# Tuning a nanobody against a putative Gordonia dehydratase

The target was the putative pterin-4-alpha-carbinolamine dehydratase from Gordonia.

Target sequence: MSALPISESEAARSVPGPWQVADGVLVADYTTSNMVKGGEFVARIIDAAEELNHHPDIDLRYSTVHLALLTHSVGALTELDVELAQAISEIATELGLG

Starting nanobody, numbered sequentially along the chain: QVKLQQSGGGLVQPGGSLRLSCAASESISRFIMLGWYRQAPGNQRELVATILRSGLTAYADSVKGRFTISRDNAKNTVYLQMNNLEPGDTAVYYCNLLARVGYNTLADYWGQGTQVTVSS

A model of the two together, with the target as the first chain:
């Protein structure tokens, strides 16, 4: 099954901060304070991505995690990108990340 | 093995409405994505509407504002409400469910197809 493209404006209004659309990609930066907390965040993100069979680009740094979402097979943002961003936002809330 | 049974198609005049149904033989609560495709003669099958487990929906530009996908988990059924039908909507419509059926294994399940004909 494929996925359907959605507009950048539709994607942007379907996700909470810190998510935003930049150059056609759905991105977010999270401050995690230290690598241990960042690792916990990334582990939870991987679980969600595996469940949806849809995966982000993840850049784990000492005190931050940068995330980028795009549906490469479609060449655009799709509902899968929004769903994963929403799931990640819930994980962030559970871990006390702002 | 999930079985999908479709119903609800037929012949309709332009501007009319139809509701397609697709009943699954087991629970749809764990499916990653449910969708409707259509195929007109001589064309490739095209995806027209999707609904995710979360309830998020997406539509092809050609049907946006006219078609609505929905589901009823208690009845294990997905629906496509088609309003303001046009001759260009004439096609065989297929429901499709994407499921995880094993570790790193996905499966697509397809309904038998339902003819929709918008008479000119």
């Amino acid at each position: 099954m494929s996925a359907l493209p959605i507009s950048e404006s539709e994607a942007a209004r379907s996700v909470p901060g810190p998510w935003q659309v930049a150059d056609g990609v759905l991105v977010a930066d999270y401050t995690t304070s230290n690598m241990v907390k960042g690792g916990e965040f990334v582990a939870r993100i991987i679980d969600a991505a595996e469940e949806l069979n849809h995966h982000p680009d993840i850049d784990l740094r000492y005190s931050t995690v940068h995330l980028a979402l795009l549906t490469h097979s479609v060449g655009a943002l799709t509902e899968l990108d929004v769903e994963l961003a929403q799931a990640i936002s819930e994980i962030a809330t559970e871990l006390g990340l702002g | 093995q999930v079985k999908l049974q479709q119903s609800g198609g037929g012949l309709v005049q332009p501007g009319g409405s139809l509701r397609l149904s697709c009943a699954a033989s087991e629970s749809i609560s764990r499916f990653i994505m449910l969708g409707w495709y259509r195929q007109a003669p001589g064309n490739q099958r095209e995806l027209v509407a999707t609904i995710l487990r979360s309830g998020l929906t997406a539509y092809a530009d050609s049907v946006k504002g006219r078609f609505t996908i929905s589901r009823d988990n208690a009845k294990n059924t997905v629906y496509l409400q088609m309003n303001n039908l046009e001759p260009g909507d004439t096609a065989v419509y297929y429901c499709n469910l994407l499921a995880r059926v094993g570790y790193n294994t996905l499966a697509d399940y397809w309904g038998q197809g339902t003819q929709v004909t918008v008479s000119s």

The structures and binding effects described here, however plausible, were all computed rather than measured.

## Trial 1: L98V

The starting nanobody served as the first template, meaning the best design so far. L98V shortened a CDR3 leucine that rested against the target's N-terminal Met1. Introducing it lowered the binder's predicted affinity, and the leucine was kept. The variant had no reliable bound pose, but valine may simply have been too short to reach the methionine.

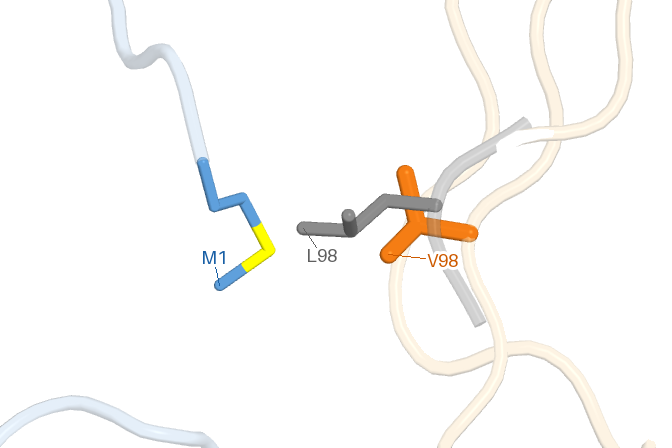
L98V beside target Met1, with the old side chain in gray, the new one in orange and the target in blue. These views use one predicted model apiece and draw its polar contacts as dashes; the text counts only contacts that most of the models share.

## Trial 2: D108L

D108L replaced a CDR3 aspartate that only grazed target Met1. In the prediction, it rendered the binder far less potent at binding the target, and it was dropped. No convincing complex emerged. So faint a contact hardly explained the loss, and the aspartate may have mattered more to the conformation of CDR3.

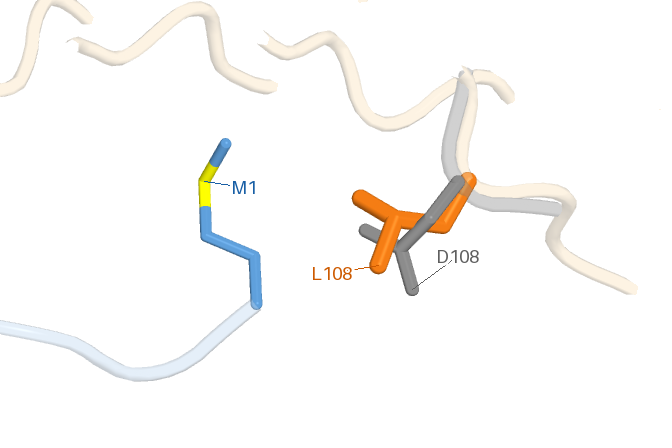
D108L near target Met1, with the variant superposed on the template's pose.

## Trial 3: A58Y

A58Y put an aromatic ring in CDR2, where the alanine's methyl group lay against target Leu4 and Glu79. Per the model, binding moved sharply downward relative to the template, so Ala58 stayed. The variant could not be placed with confidence. Most likely a space that suited a methyl group had no room for tyrosine.

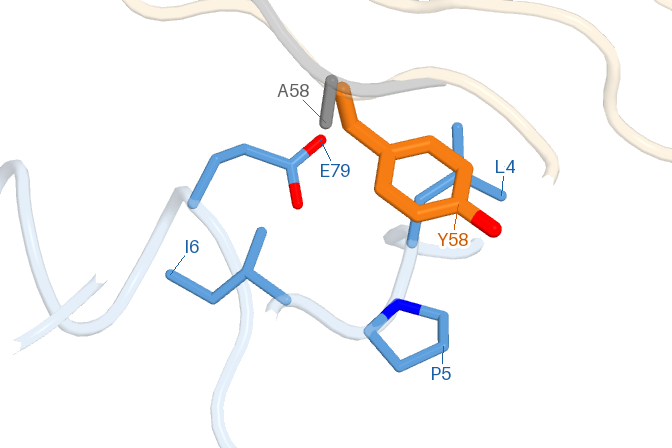
A58Y overlaid on the template's pose, with target Leu4, Pro5, Ile6 and Glu79.

## Trial 4: L52F

The binder's Leu52, in CDR2, lay across a target helix at Glu79, Leu80 and Glu83. For L52F, the model expected binding to fall steeply, and the template was unchanged. There was no trustworthy pose to inspect. Since both side chains are hydrophobic, shape was the probable difficulty, with a larger, flat ring fitting the helix less well than a branched chain.

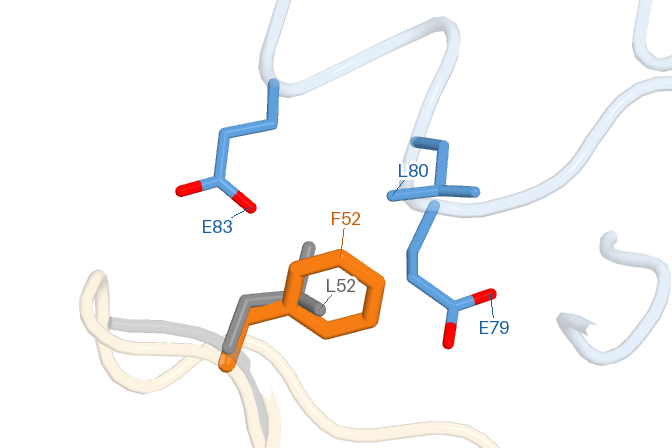
L52F with target Glu79, Leu80 and Glu83.

## Trial 5: R100S

R100S removed a CDR3 arginine that hydrogen-bonded to the backbone of target Glu50. Introducing serine greatly lowered the computed affinity, and the substitution was discarded. The bound geometry was left uncertain. Serine probably could not span the distance to that backbone, and it also gave up a positive charge beside the target's acidic Glu50 and Glu51.

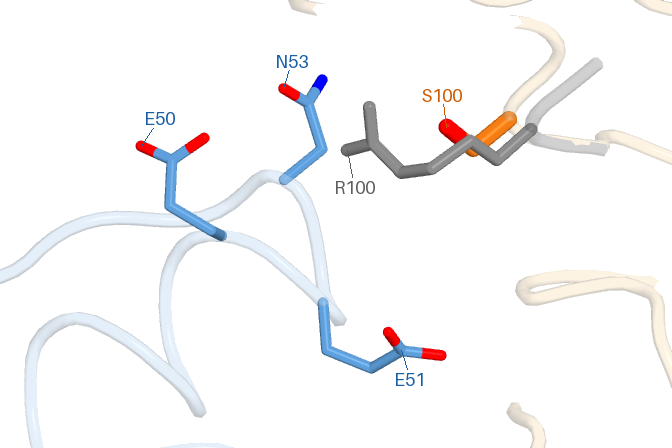
R100S superposed on the template's pose, with target Glu50, Glu51 and Asn53.

## Trial 6: L56I

L56I exchanged one isomer for another in CDR2, where the leucine touched target Val82 and Glu83. It rendered the binder more potent in the model, and this variant became the template. Ile56 kept both contacts and also reached target Glu79. Moving the branch closer to the backbone apparently let the side chain sit more snugly along the helix.

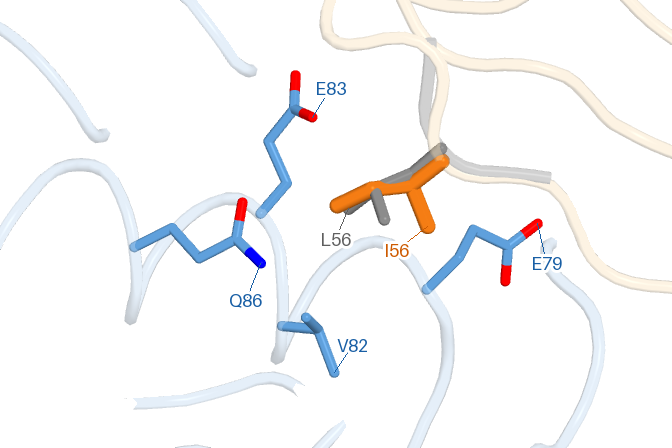
L56I with target Glu79, Val82, Glu83 and Gln86.

## Trial 7: T50H and L98T

T50H altered a CDR2 threonine that hydrogen-bonded to target Glu79, while L98T altered the CDR3 leucine lying on target Met1. Modelled binding moved far downward from the template, and neither substitution was kept.

With no dependable pose and both positions changed together, the loss could not be apportioned. Histidine may have been too bulky to preserve the hydrogen bond, and threonine, like valine before it, may have fallen short of Met1.

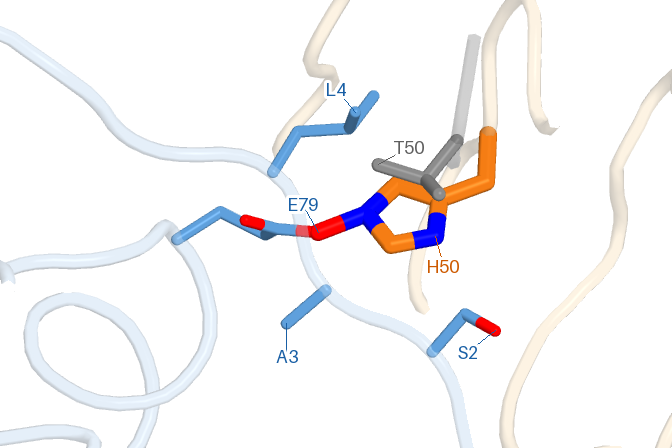
T50H with target Ser2, Ala3, Leu4 and Glu79.

## Trial 8: L52F

L52F was tried again, now alongside Ile56, replacing the binder leucine that still covered target Glu79, Leu80 and Glu83. The model expected binding to fall a long way, and the leucine remained. Once more the complex was poorly defined. The same result in both backgrounds suggested that the ring itself was a poor fit, whichever isomer occupied position 56.

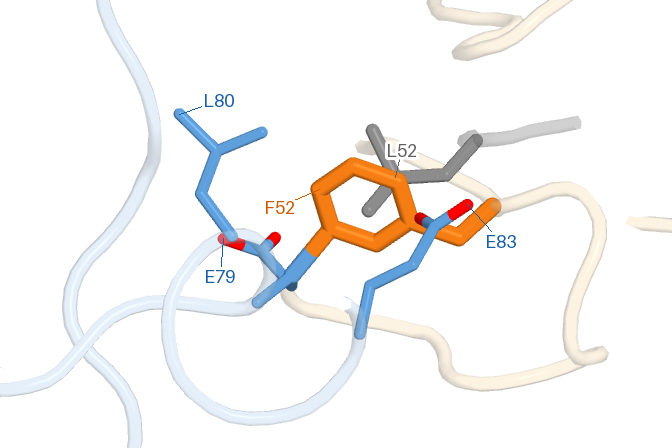
L52F in the Ile56 background, with target Glu79, Leu80 and Glu83.

## Trial 9: N96K

N96K placed a long, charged side chain at the base of CDR3, where the asparagine was in contact with target Met1. Introducing it cut the predicted affinity severely, so Asn96 was retained. No reliable pose was obtained. Lysine may have crowded the target's N-terminus or been partly buried without an acidic partner.

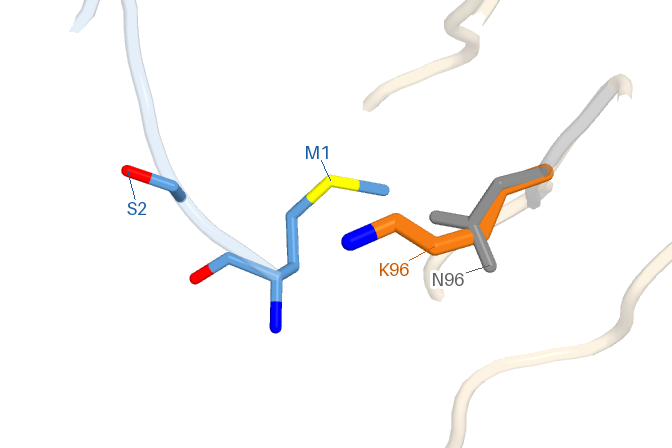
N96K overlaid on the template's pose, with target Met1 and Ser2.

## Trial 10: Y59L

Y59L replaced a CDR2 tyrosine that brushed target Leu4 and Pro5. The substitution was predicted to render the binder more potent, and it joined Ile56 in the template.

Leu59 made only a glancing contact with target Leu4, while elsewhere the binder's Arg30 gained a salt bridge to target Glu51. The local contacts did not explain the improvement, which may have come from a small shift in how the nanobody sat.

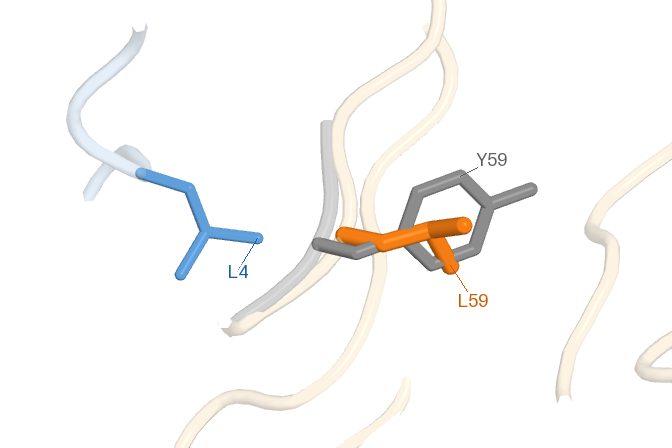
Y59L beside target Leu4.

## Trial 11: L59W

L59W changed the newly installed leucine, which lay just within reach of target Leu4. Per the model, binding moved steeply downward, and Leu59 stayed in the template. The tryptophan variant had no well-defined pose. Leucine had now outperformed both tyrosine and tryptophan, suggesting that aromatic bulk was unhelpful at this edge of the interface.

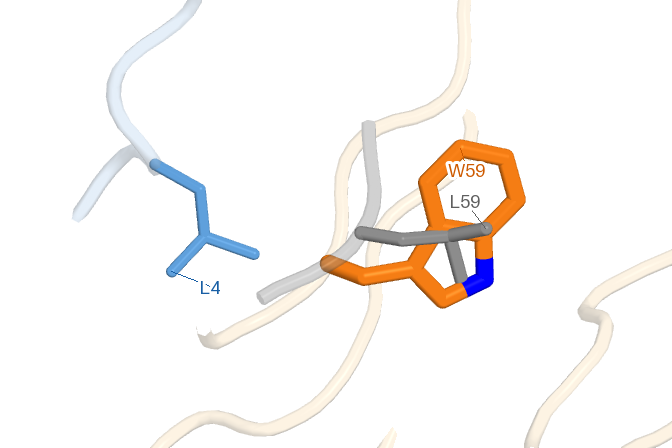
L59W beside target Leu4.

## Trial 12: L97T and L106A

Both substitutions fell in CDR3, where Leu97 skimmed target Met1 and Leu106 leaned on target Asn53. For L97T with L106A, the model expected binding to fall, and the pair was set aside.

Thr97 remained marginal to Met1, and Ala106 scarcely reached Asn53. The binder's Asp108 gained a hydrogen bond to the Met1 backbone, but its Arg30 lost the salt bridge to target Glu51. Reduced packing at position 106 was a plausible cause, although neither substitution was tested alone.

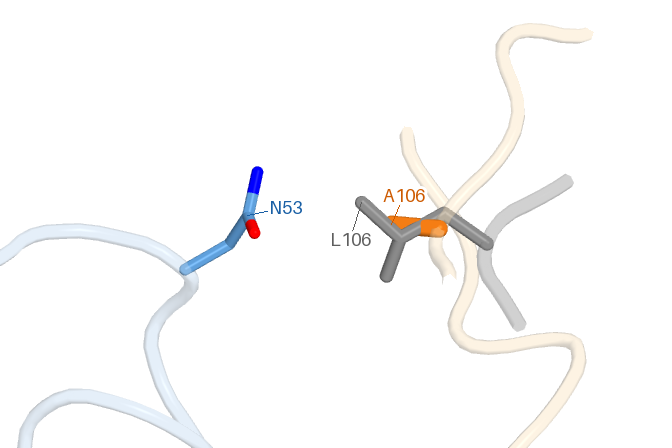
L106A beside target Asn53.

## Trial 13: L97D

L97D put a carboxylate in place of the CDR3 leucine that lightly touched target Met1. Introducing it lowered the predicted affinity drastically, and the template stood. The model gave no credible complex. There had been little direct contact to lose, so the charge may instead have disturbed hydrophobic packing that supported the loop.

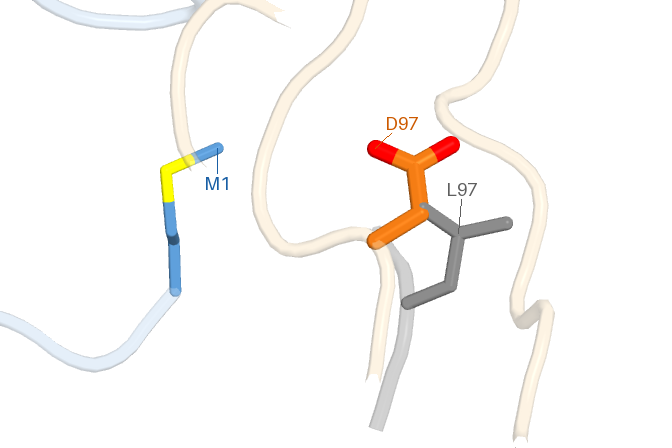
L97D near target Met1.

## Trial 14: R100K and Y103V

R100K and Y103V were made together in CDR3. In this template, Arg100 hydrogen-bonded to the backbone of target Glu50 and lay against Glu51, forming a salt bridge with it, whereas Tyr103 had no persistent target contact. The pair rendered the binder more potent in the prediction, and both were carried forward.

Lys100 kept the backbone hydrogen bond, moved its salt bridge to Glu50, hydrogen-bonded to target Asn53 and packed against both residues. Val103 grazed Glu50 and Asn53, and the bridge from binder Arg30 to Glu51 disappeared. Unlike serine, lysine preserved reach and positive charge, which probably suited this acidic patch, but its contribution could not be separated from the valine's.

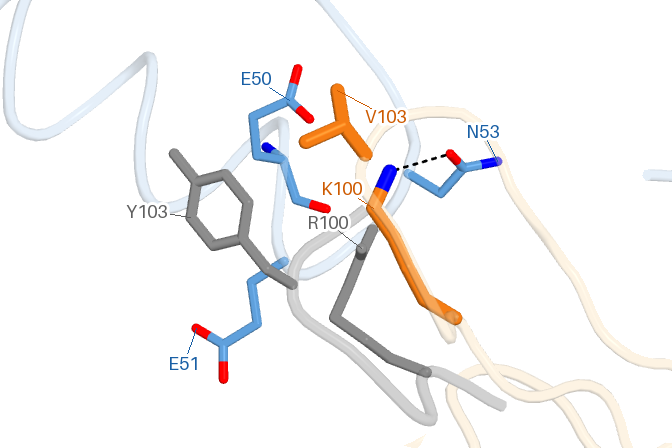
R100K and Y103V with target Glu50, Glu51 and Asn53.

## Trial 15: R53N

R53N neutralized a CDR2 arginine that lay against target Glu51 and formed a salt bridge with it. Computed binding moved far downward relative to the template, so Arg53 was kept.

Asn53 of the binder made only a faint contact with target Glu83. Binder Ser54 lost its backbone hydrogen bond to Glu83, and Lys100 let go of the target's Asn53, although Ile56 regained a contact with Glu79 that had lapsed since trial 6. The salt bridge had probably helped to position both loops on the target.

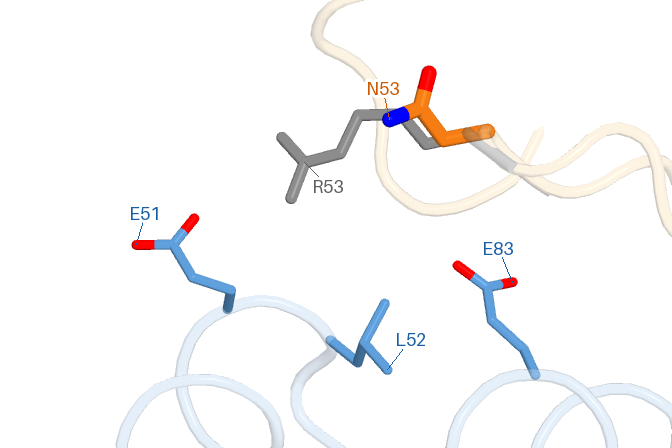
R53N with target Glu51, Leu52 and Glu83.

## Trial 16: S54G and I56V

S54G and I56V both trimmed CDR2. Ser54 had touched target Glu83 and hydrogen-bonded to it through side chain and backbone, while Ile56 had rested on Val82 and Glu83. For this pair, the model expected binding to rise, and the variant became the template.

Gly54 retained the backbone hydrogen bond. Val56 packed against target Glu79, Val82 and Glu83 and added its own backbone hydrogen bond to Glu83. The smaller residues may have let the turn settle around the carboxylate, more than compensating for the lost hydroxyl, though neither could be credited alone.

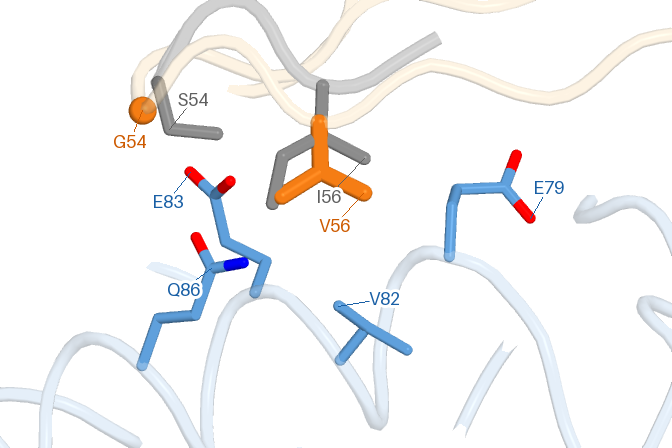
S54G and I56V with target Glu79, Val82, Glu83 and Gln86.

## Trial 17: G55D

G55D added an acidic side chain to the same turn, where the glycine had only slight contact with target Glu83. Introducing it strongly lowered the predicted affinity, and Gly55 was retained. The variant could not be positioned reliably. Aspartate may have been repelled by Glu83, or the turn may have needed backbone angles that glycine adopts more easily.

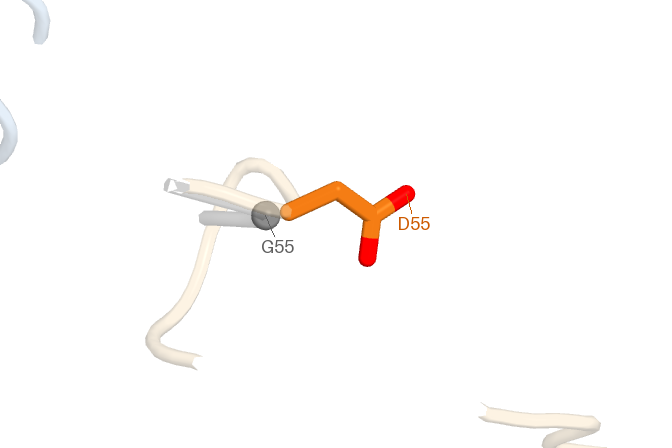
G55D, with the variant superposed on the template's pose.

## The best design and what the predictions favored

The best design came from trial 16. It carried S54G, L56V, Y59L, R100K and Y103V relative to the start, was predicted to bind far better, and had a confidently modelled interface.

Final sequence: QVKLQQSGGGLVQPGGSLRLSCAASESISRFIMLGWYRQAPGNQRELVATILRGGVTALADSVKGRFTISRDNAKNTVYLQMNNLEPGDTAVYYCNLLAKVGVNTLADYWGQGTQVTVSS

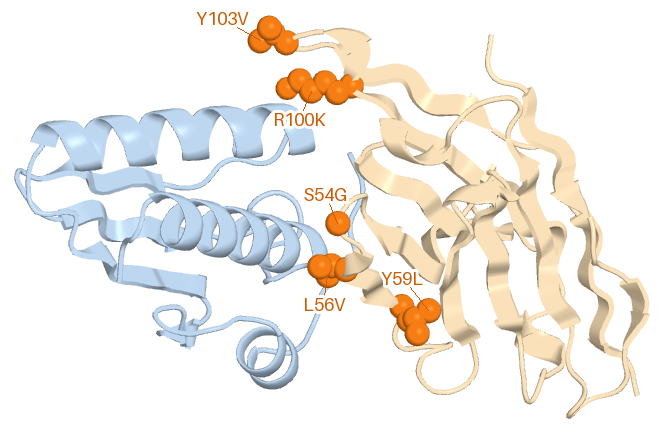
The whole final complex, with the target in pale blue, the binder in pale orange and the side chains that differ from the start as orange spheres.

Along the target helix bearing Glu79 to Glu83, the predictions favored a compact CDR2. That meant leucine at binder position 52, a beta-branched aliphatic residue at 56 and alanine at 58. Thr50 supplied a hydrogen bond to Glu79, and the backbone of Gly54 and Val56 engaged Glu83.

At the target's N-terminus, they favored a largely hydrophobic surface. The binder's Ile32, Leu98 and Leu106 gathered around Met1, its Met33 touched Ser2 and Leu80, and its framework Leu47 lay along Ser2 to Leu4. The acidic patch at target Glu50 and Glu51 was best served by long, positive side chains, with lysine at binder position 100 and arginine at 53, although the latter's salt bridge was not among the final model's main contacts. Framework Lys64 also paired with target Glu10, but was never varied.

The predictions argued against aromatic residues at binder positions 52, 58 and 59, a shorter side chain at 98, and short neutral replacements at 53 or 100. They also disfavored lysine at 96, aspartate at 55 or 97 and leucine at 108, even though the original residues at 55, 97 and 108 had hardly met the target.